Engineer: How does a nanobody cover a patch where oily side chains sit among charged ones, spread over helices and a loop? That is the problem at this site on a bacterial response regulatory domain-containing protein.

The target sequence is: MTAKSILLIDDEPNIAEVIAVCLESFKGWKVQVANSGKAGLSIVETLKPDAILLDVMMPTMDGITVYQNLQKNPATQNIPVIFLTAKVQASDREKFAQLGVVGTIAKPFEPLKISDQIAQMLNW

The starting nanobody is: EVQLVESGGGLVQPGRSLTLSCAASGFNLSKDLFGWYRQAPGKQRELVAAILRTVTYYADSVKGRFTISRDNAKNSIYLQMNSLRPEDTALYYCAAEKPGGTPIYWGQGTQVTVSS

Analyst: Burying oily surface is generally favorable, while taking a charge out of water is costly unless it finds a partner. All structures and shifts in binding here are computed predictions, unconfirmed by measurement. Numbering runs sequentially along each chain, without an antibody scheme. Each mutant is compared with the reference, the best design so far.

Engineer: What does Glu97Lys do in the binder's CDR3 loop?

Analyst: It ranks far higher and becomes the reference. The starting design has no reliably predicted placement, whereas Lys97 lies against target Phe26 and Leu112 and forms a salt bridge with target Asp116. Lysine plausibly suits this spot because its hydrocarbon stem covers oily residues while its positive tip reaches the acid.

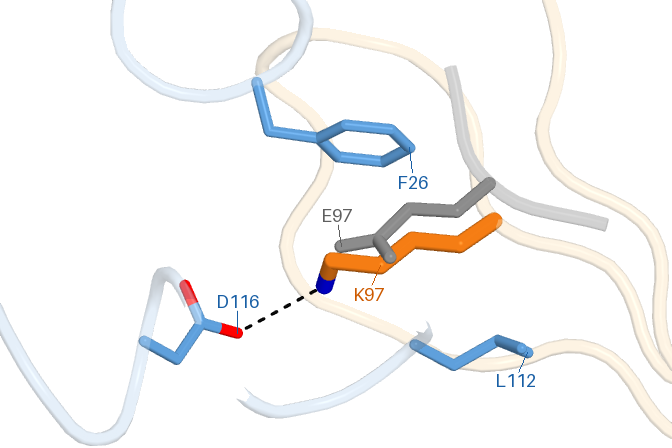
Glu97Lys is shown with target Phe26, Leu112 and Asp116, with the old side chain gray, the new one orange and target residues blue. In every panel, a dashed line is a polar contact in that particular model; the description keeps to bonds found in a majority of the models.

Engineer: And Val55Tyr with Tyr57Lys, in CDR2?

Analyst: That mutant ranks lower and is dropped. Val55 originally touches target Glu17, Val18 and Val21, while Tyr57 covers target Ile15, Val18, Phe109 and Pro111 and hydrogen-bonds to the Phe109 backbone. The mutant sits differently: Tyr55 meets target Pro111 and Leu112, and Lys57 touches Leu112, bonds to its backbone and pairs with target Asp116. These contacts apparently fail to replace the old ones.

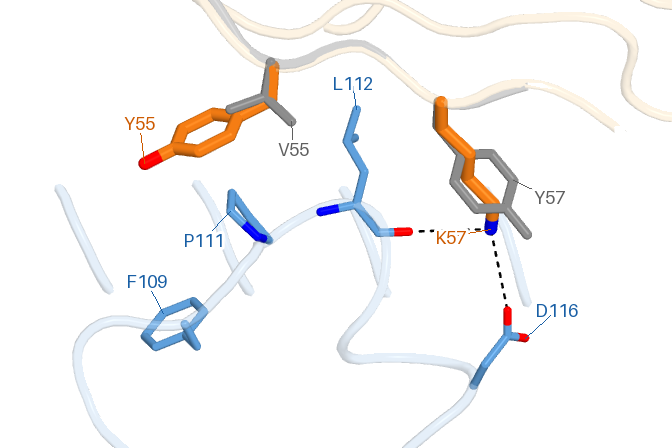
Val55Tyr and Tyr57Lys appear with target Phe109, Pro111, Leu112 and Asp116, the old binder overlaid on the new pose.

Engineer: What about Arg53Lys and Thr54Arg in the same loop?

Analyst: The pair ranks higher, and both carry forward. Lys53 keeps arginine's hydrogen bond to target Ser25 and adds contact with target Val21. Arg54 forms a salt bridge with target Glu17, where threonine has no steady partner. Either change could be responsible.

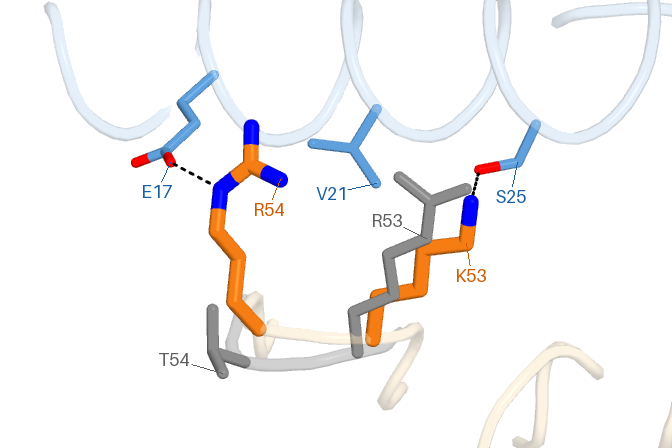
Arg53Lys and Thr54Arg are drawn with target Glu17, Val21 and Ser25.

Engineer: How does Pro99Glu fare in CDR3?

Analyst: It ranks higher and joins the reference. Proline only grazes target Ser25 and Phe26, while glutamate rests against Ser25. Binder Leu52 also reaches that serine, binder Gly100 bonds to it backbone to backbone, and Lys97 gains a hydrogen bond to the target's Leu112 backbone. Removing the rigid proline may let the loop settle closer.

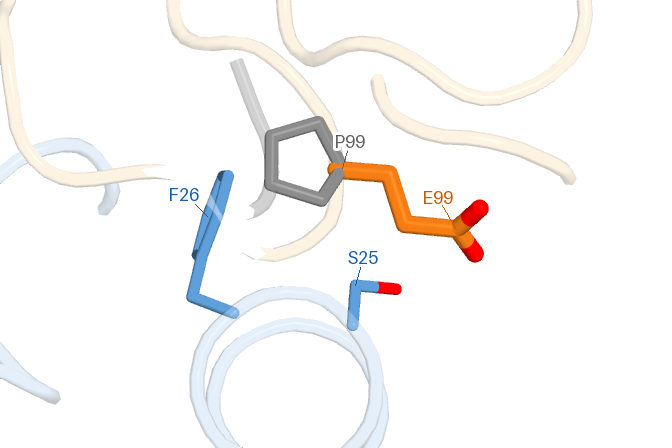
Pro99Glu is shown with target Ser25 and Phe26.

Engineer: And Gly100Thr with Gly101Phe, just beyond it?

Analyst: Together they rank lower, so both glycines stay. Thr100 touches target Lys27 and hydrogen-bonds to it and to target Asp116, but the backbone bond to Ser25 disappears, along with the other contacts gained with Pro99Glu. Gly101 skims target Phe26, whereas Phe101 finds no lasting partner. The pair may disturb the loop's shape.

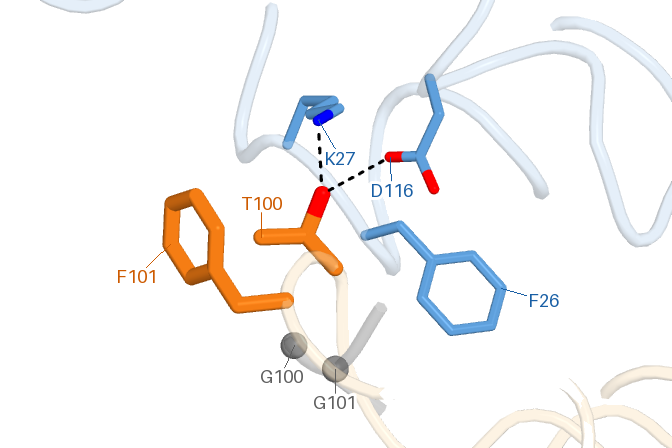
Gly100Thr and Gly101Phe appear with target Phe26, Lys27 and Asp116, the old binder overlaid on the new pose.

Engineer: Suppose CDR3 takes Lys97Leu and Lys98Leu.

Analyst: The design ranks far lower, and the lysines remain. Leu97 still covers target Phe26 and Leu112 but loses the Asp116 salt bridge and the bond to Leu112's backbone. Position 98 only brushes Phe26 either way, and several contacts with target Ser25 vanish. Losing the charge at 97 is the likeliest cause, though the pair does not isolate it.

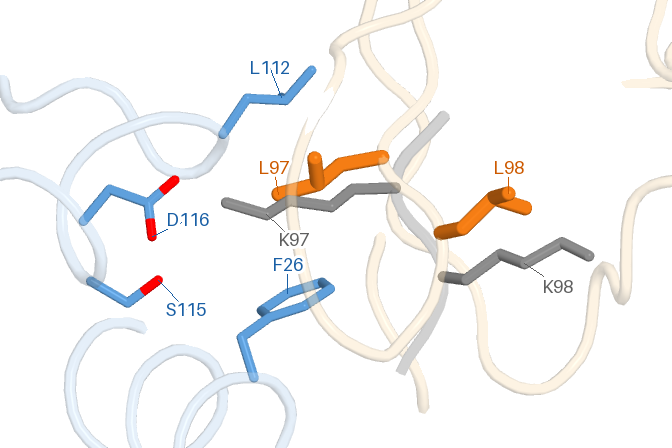
Lys97Leu and Lys98Leu are drawn with target Phe26, Leu112, Ser115 and Asp116.

Engineer: What of Thr102Ser, further along CDR3?

Analyst: It ranks about level and is not adopted. Threonine only grazes target Lys27 and Asp116, and serine makes no steady contact, so there seems little to lose.

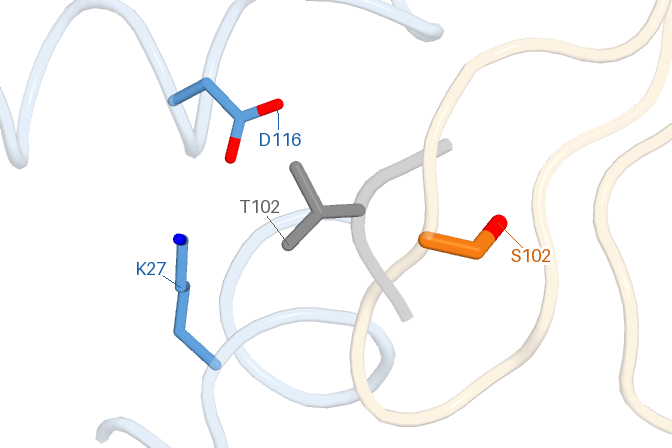
Thr102Ser is shown with target Lys27 and Asp116.

Engineer: What happens with Asn28Thr and Leu33Ala in CDR1?

Analyst: This mutant ranks higher and is the new reference. Neither residue at 28 engages the target steadily. Ala33 keeps leucine's contacts with target Phe26 and Leu112 but gives up Pro111. Binder Tyr37 loses its packing against Leu112, as does Glu99 against target Ser25. These losses do not explain the gain, and neither change alone can be credited.

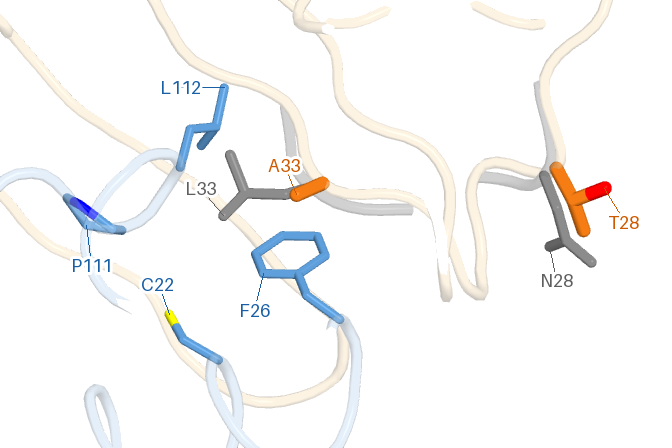
Leu33Ala and Asn28Thr appear with target Cys22, Phe26, Pro111 and Leu112.

Engineer: And Lys97Pro in CDR3?

Analyst: It ranks far lower, leaving the reference unchanged. Proline retains contact with target Phe26 and Leu112, but neither the salt bridge nor the hydrogen bond. Binder Ala33 also loses Leu112, and Gly100 loses its bond to target Ser25. As with leucine, oily contact alone seems insufficient, and proline may also distort the loop.

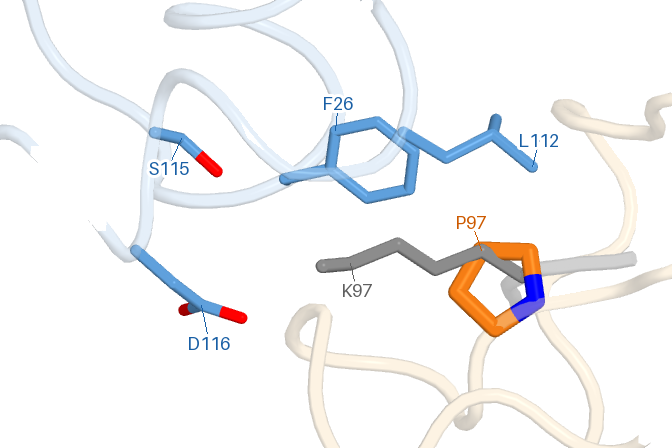
Lys97Pro is drawn with target Phe26, Leu112, Ser115 and Asp116.

Engineer: How about Val55Asp in CDR2 with Gly100Asp in CDR3?

Analyst: They rank far lower and are discarded. Asp55 still touches target Glu17 and Val18 but loses Val21 and puts negative charge beside Glu17, whose salt bridge with binder Arg54 disappears. Asp100 preserves the backbone bond to target Ser25. That points toward repulsion at 55, without clearing Asp100.

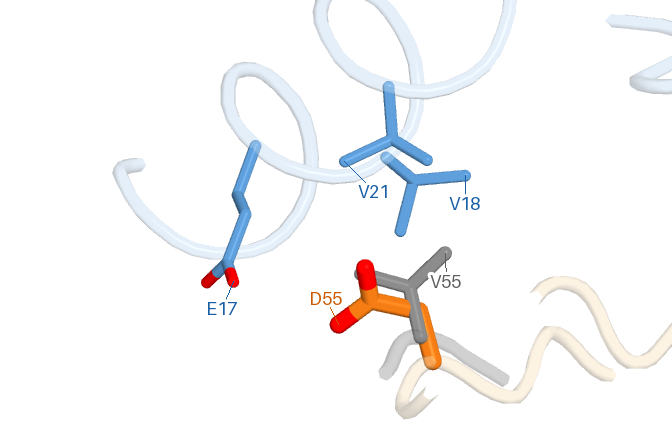
Val55Asp is shown with target Glu17, Val18 and Val21.

Engineer: What does Ala33Asp do in CDR1?

Analyst: The mutant ranks far lower, so alanine stays. Aspartate keeps target Phe26 but loses Leu112, and binder Leu52 leaves target Val21, Cys22 and Ser25 for Pro111. A carboxylate is probably costly against this oily surface, which accepts both leucine and alanine.

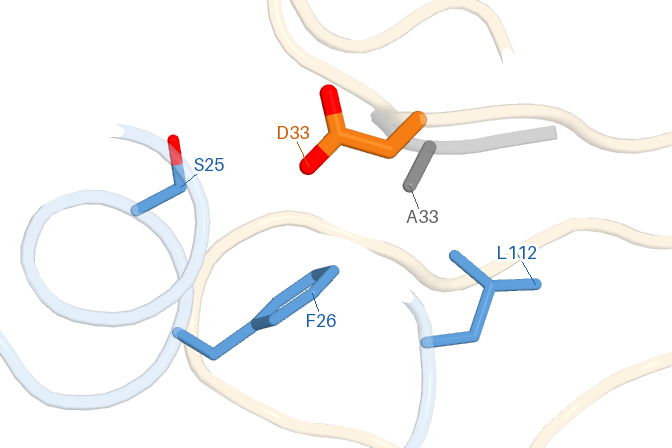
Ala33Asp appears with target Ser25, Phe26 and Leu112.

Engineer: And Thr102Ser on the present reference?

Analyst: Again the ranking hardly moves, and threonine is retained. Serine brushes target Asp116 but no longer Lys27. Binder Gly101 gains a backbone bond with target Phe26 while Lys97 loses its bond to target Leu112, perhaps an even trade.

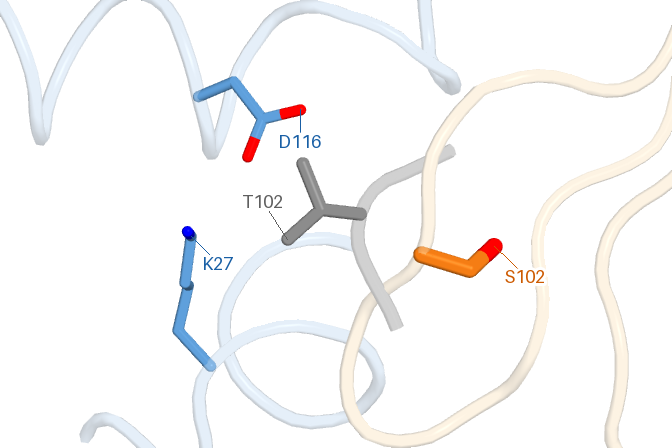
Thr102Ser is drawn with target Lys27 and Asp116.

Engineer: What about Gly100Leu in CDR3?

Analyst: It ranks about the same and is not kept. Leucine preserves the backbone bond to target Ser25 and adds contact with target Lys27. Glycine therefore seems dispensable here, and bulk at 100 alone is unlikely to explain the earlier paired results.

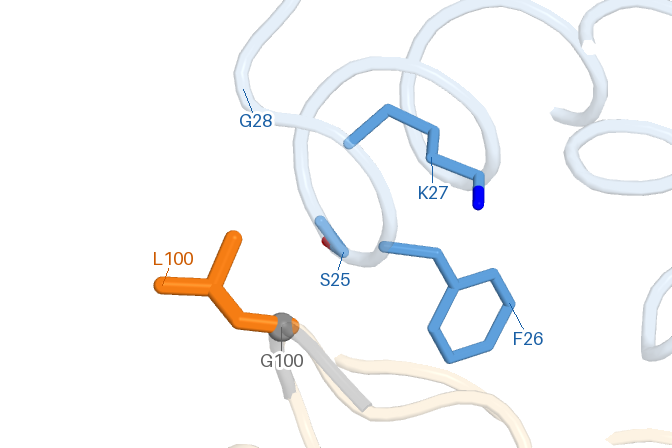
Gly100Leu is shown with target Ser25, Phe26, Lys27 and Gly28.

Engineer: And Gly101Leu with Ile104Val, in that loop?

Analyst: The combination ranks lower and is set aside. Leu101, like glycine, only skims target Phe26. Ile104 spans target Leu112 and Lys113, but the shorter valine reaches only Leu112, and binder Lys97 loses its bond to that residue's backbone. Reduced reach may matter, though both mutants that replace Gly101 rank lower.

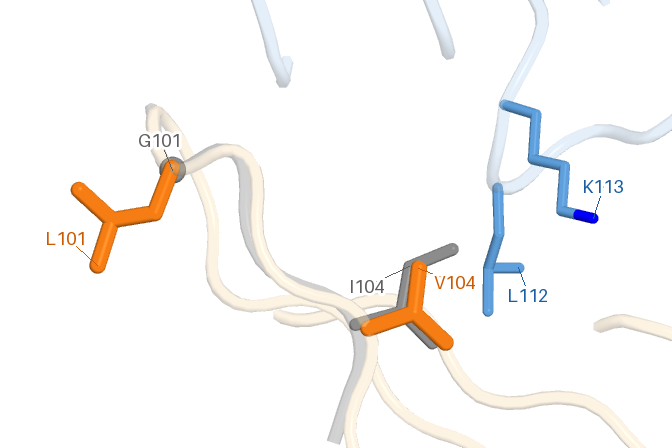
Ile104Val and Gly101Leu appear with target Leu112 and Lys113.

Engineer: What follows from Lys97Glu and Glu99Pro, which restore the starting CDR3?

Analyst: That design ranks far lower, and the reference holds. Glu97 still lies against target Phe26 and Leu112, but loses the hydrogen bond and faces target Asp116 with a like charge. Pro99 grazes target Ser25 and Phe26, where glutamate grazes only Ser25, and Gly100's backbone bond shifts from Ser25 to Phe26. The result fits a need for positive charge at 97, with proline possibly adding to the cost.

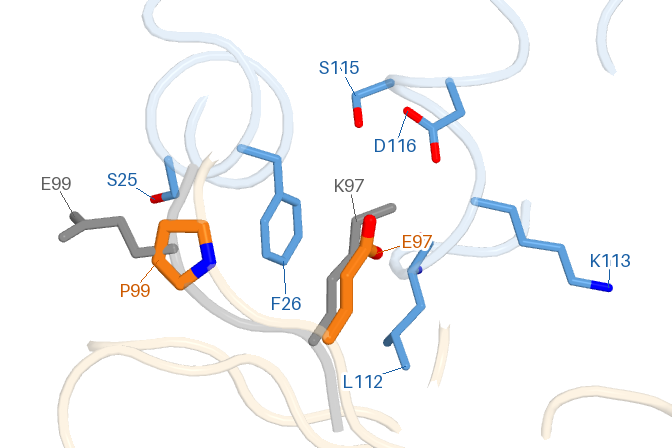
Lys97Glu and Glu99Pro are drawn with target Ser25, Phe26, Leu112, Lys113, Ser115 and Asp116.

Engineer: How does Leu52Tyr fare in CDR2?

Analyst: It ranks far lower, so leucine remains. Both residues touch target Val21, Cys22, Ser25 and Phe26. Binder Tyr57 gains target Pro108, while Gly100 loses its bond to Ser25. The contacts hardly explain so large a drop, though the bigger ring may crowd the interface.

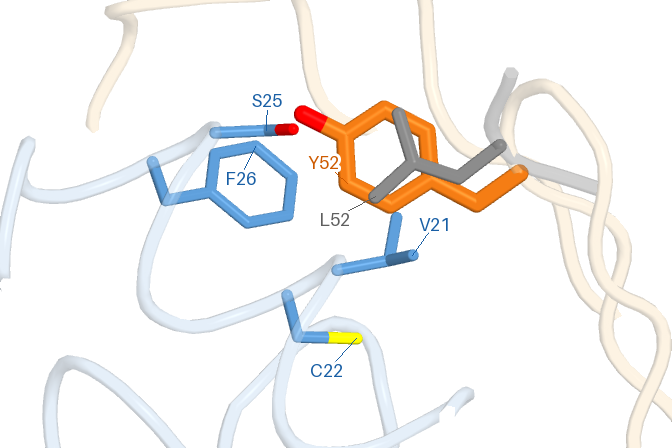
Leu52Tyr is shown with target Val21, Cys22, Ser25 and Phe26.

Engineer: And Arg54Ser in CDR2 with Pro103Glu in CDR3?

Analyst: They rank roughly even with the reference and are not carried forward. Ser54 only grazes target Glu17, without the salt bridge, and position 103 has no steady contact either way. Binder Lys53 loses its bond to target Ser25, while Thr102 settles against target Asp116. The Glu17 bridge appears expendable, unless something else compensates.

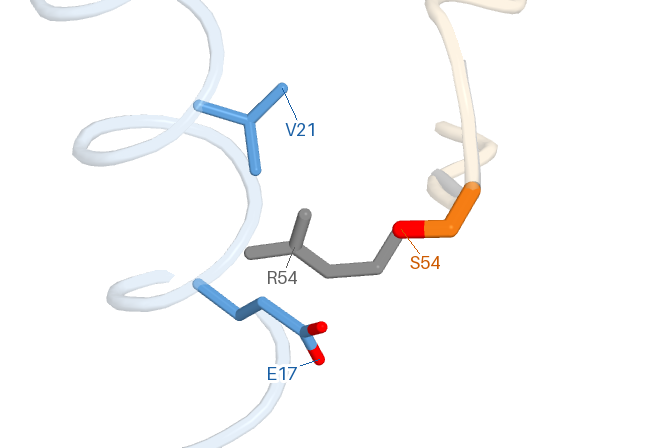
Arg54Ser appears with target Glu17 and Val21.

Engineer: Which design ranks highest overall?

Analyst: The one carrying Asn28Thr, Leu33Ala, Arg53Lys, Thr54Arg, Glu97Lys and Pro99Glu. It ranks far higher than the start, with a confidently predicted interface.

Its sequence is: EVQLVESGGGLVQPGRSLTLSCAASGFTLSKDAFGWYRQAPGKQRELVAAILKRVTYYADSVKGRFTISRDNAKNSIYLQMNSLRPEDTALYYCAAKKEGGTPIYWGQGTQVTVSS

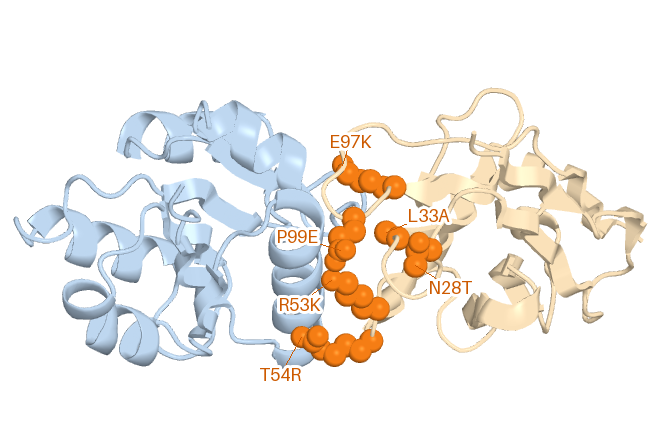
The final complex shows the target in pale blue and the binder in pale orange, with side chains that differ from the start as orange spheres.

Engineer: So what does this target want from a binder?

Analyst: The predictions most clearly favor lysine at binder position 97, covering target Phe26 and Leu112 while pairing with Asp116. They also favor compact oily side chains: Ala33 against Phe26 and Leu112, Leu52 and Val55 along the target's helical stretch from Glu17 to Phe26, and probably Ile104 across target Leu112 and Lys113. Binder Tyr57 spans helix and loop, while Leu47 and Ala50 meet target Pro111 and Tyr37 hydrogen-bonds to target Glu110, although those last three binder positions are never varied.

In CDR3, the predictions favor glutamate over proline at 99, and a backbone at 100 that can bond to target Ser25. Binder positions 54, 100, 102 and 103 tolerate some variation. The predictions disfavor replacing Lys97, putting an acid at 33 or putting tyrosine at 52. With less certainty, because those changes come in pairs, they also disfavor an acid at 55, loss of Tyr57 and bulk at 101.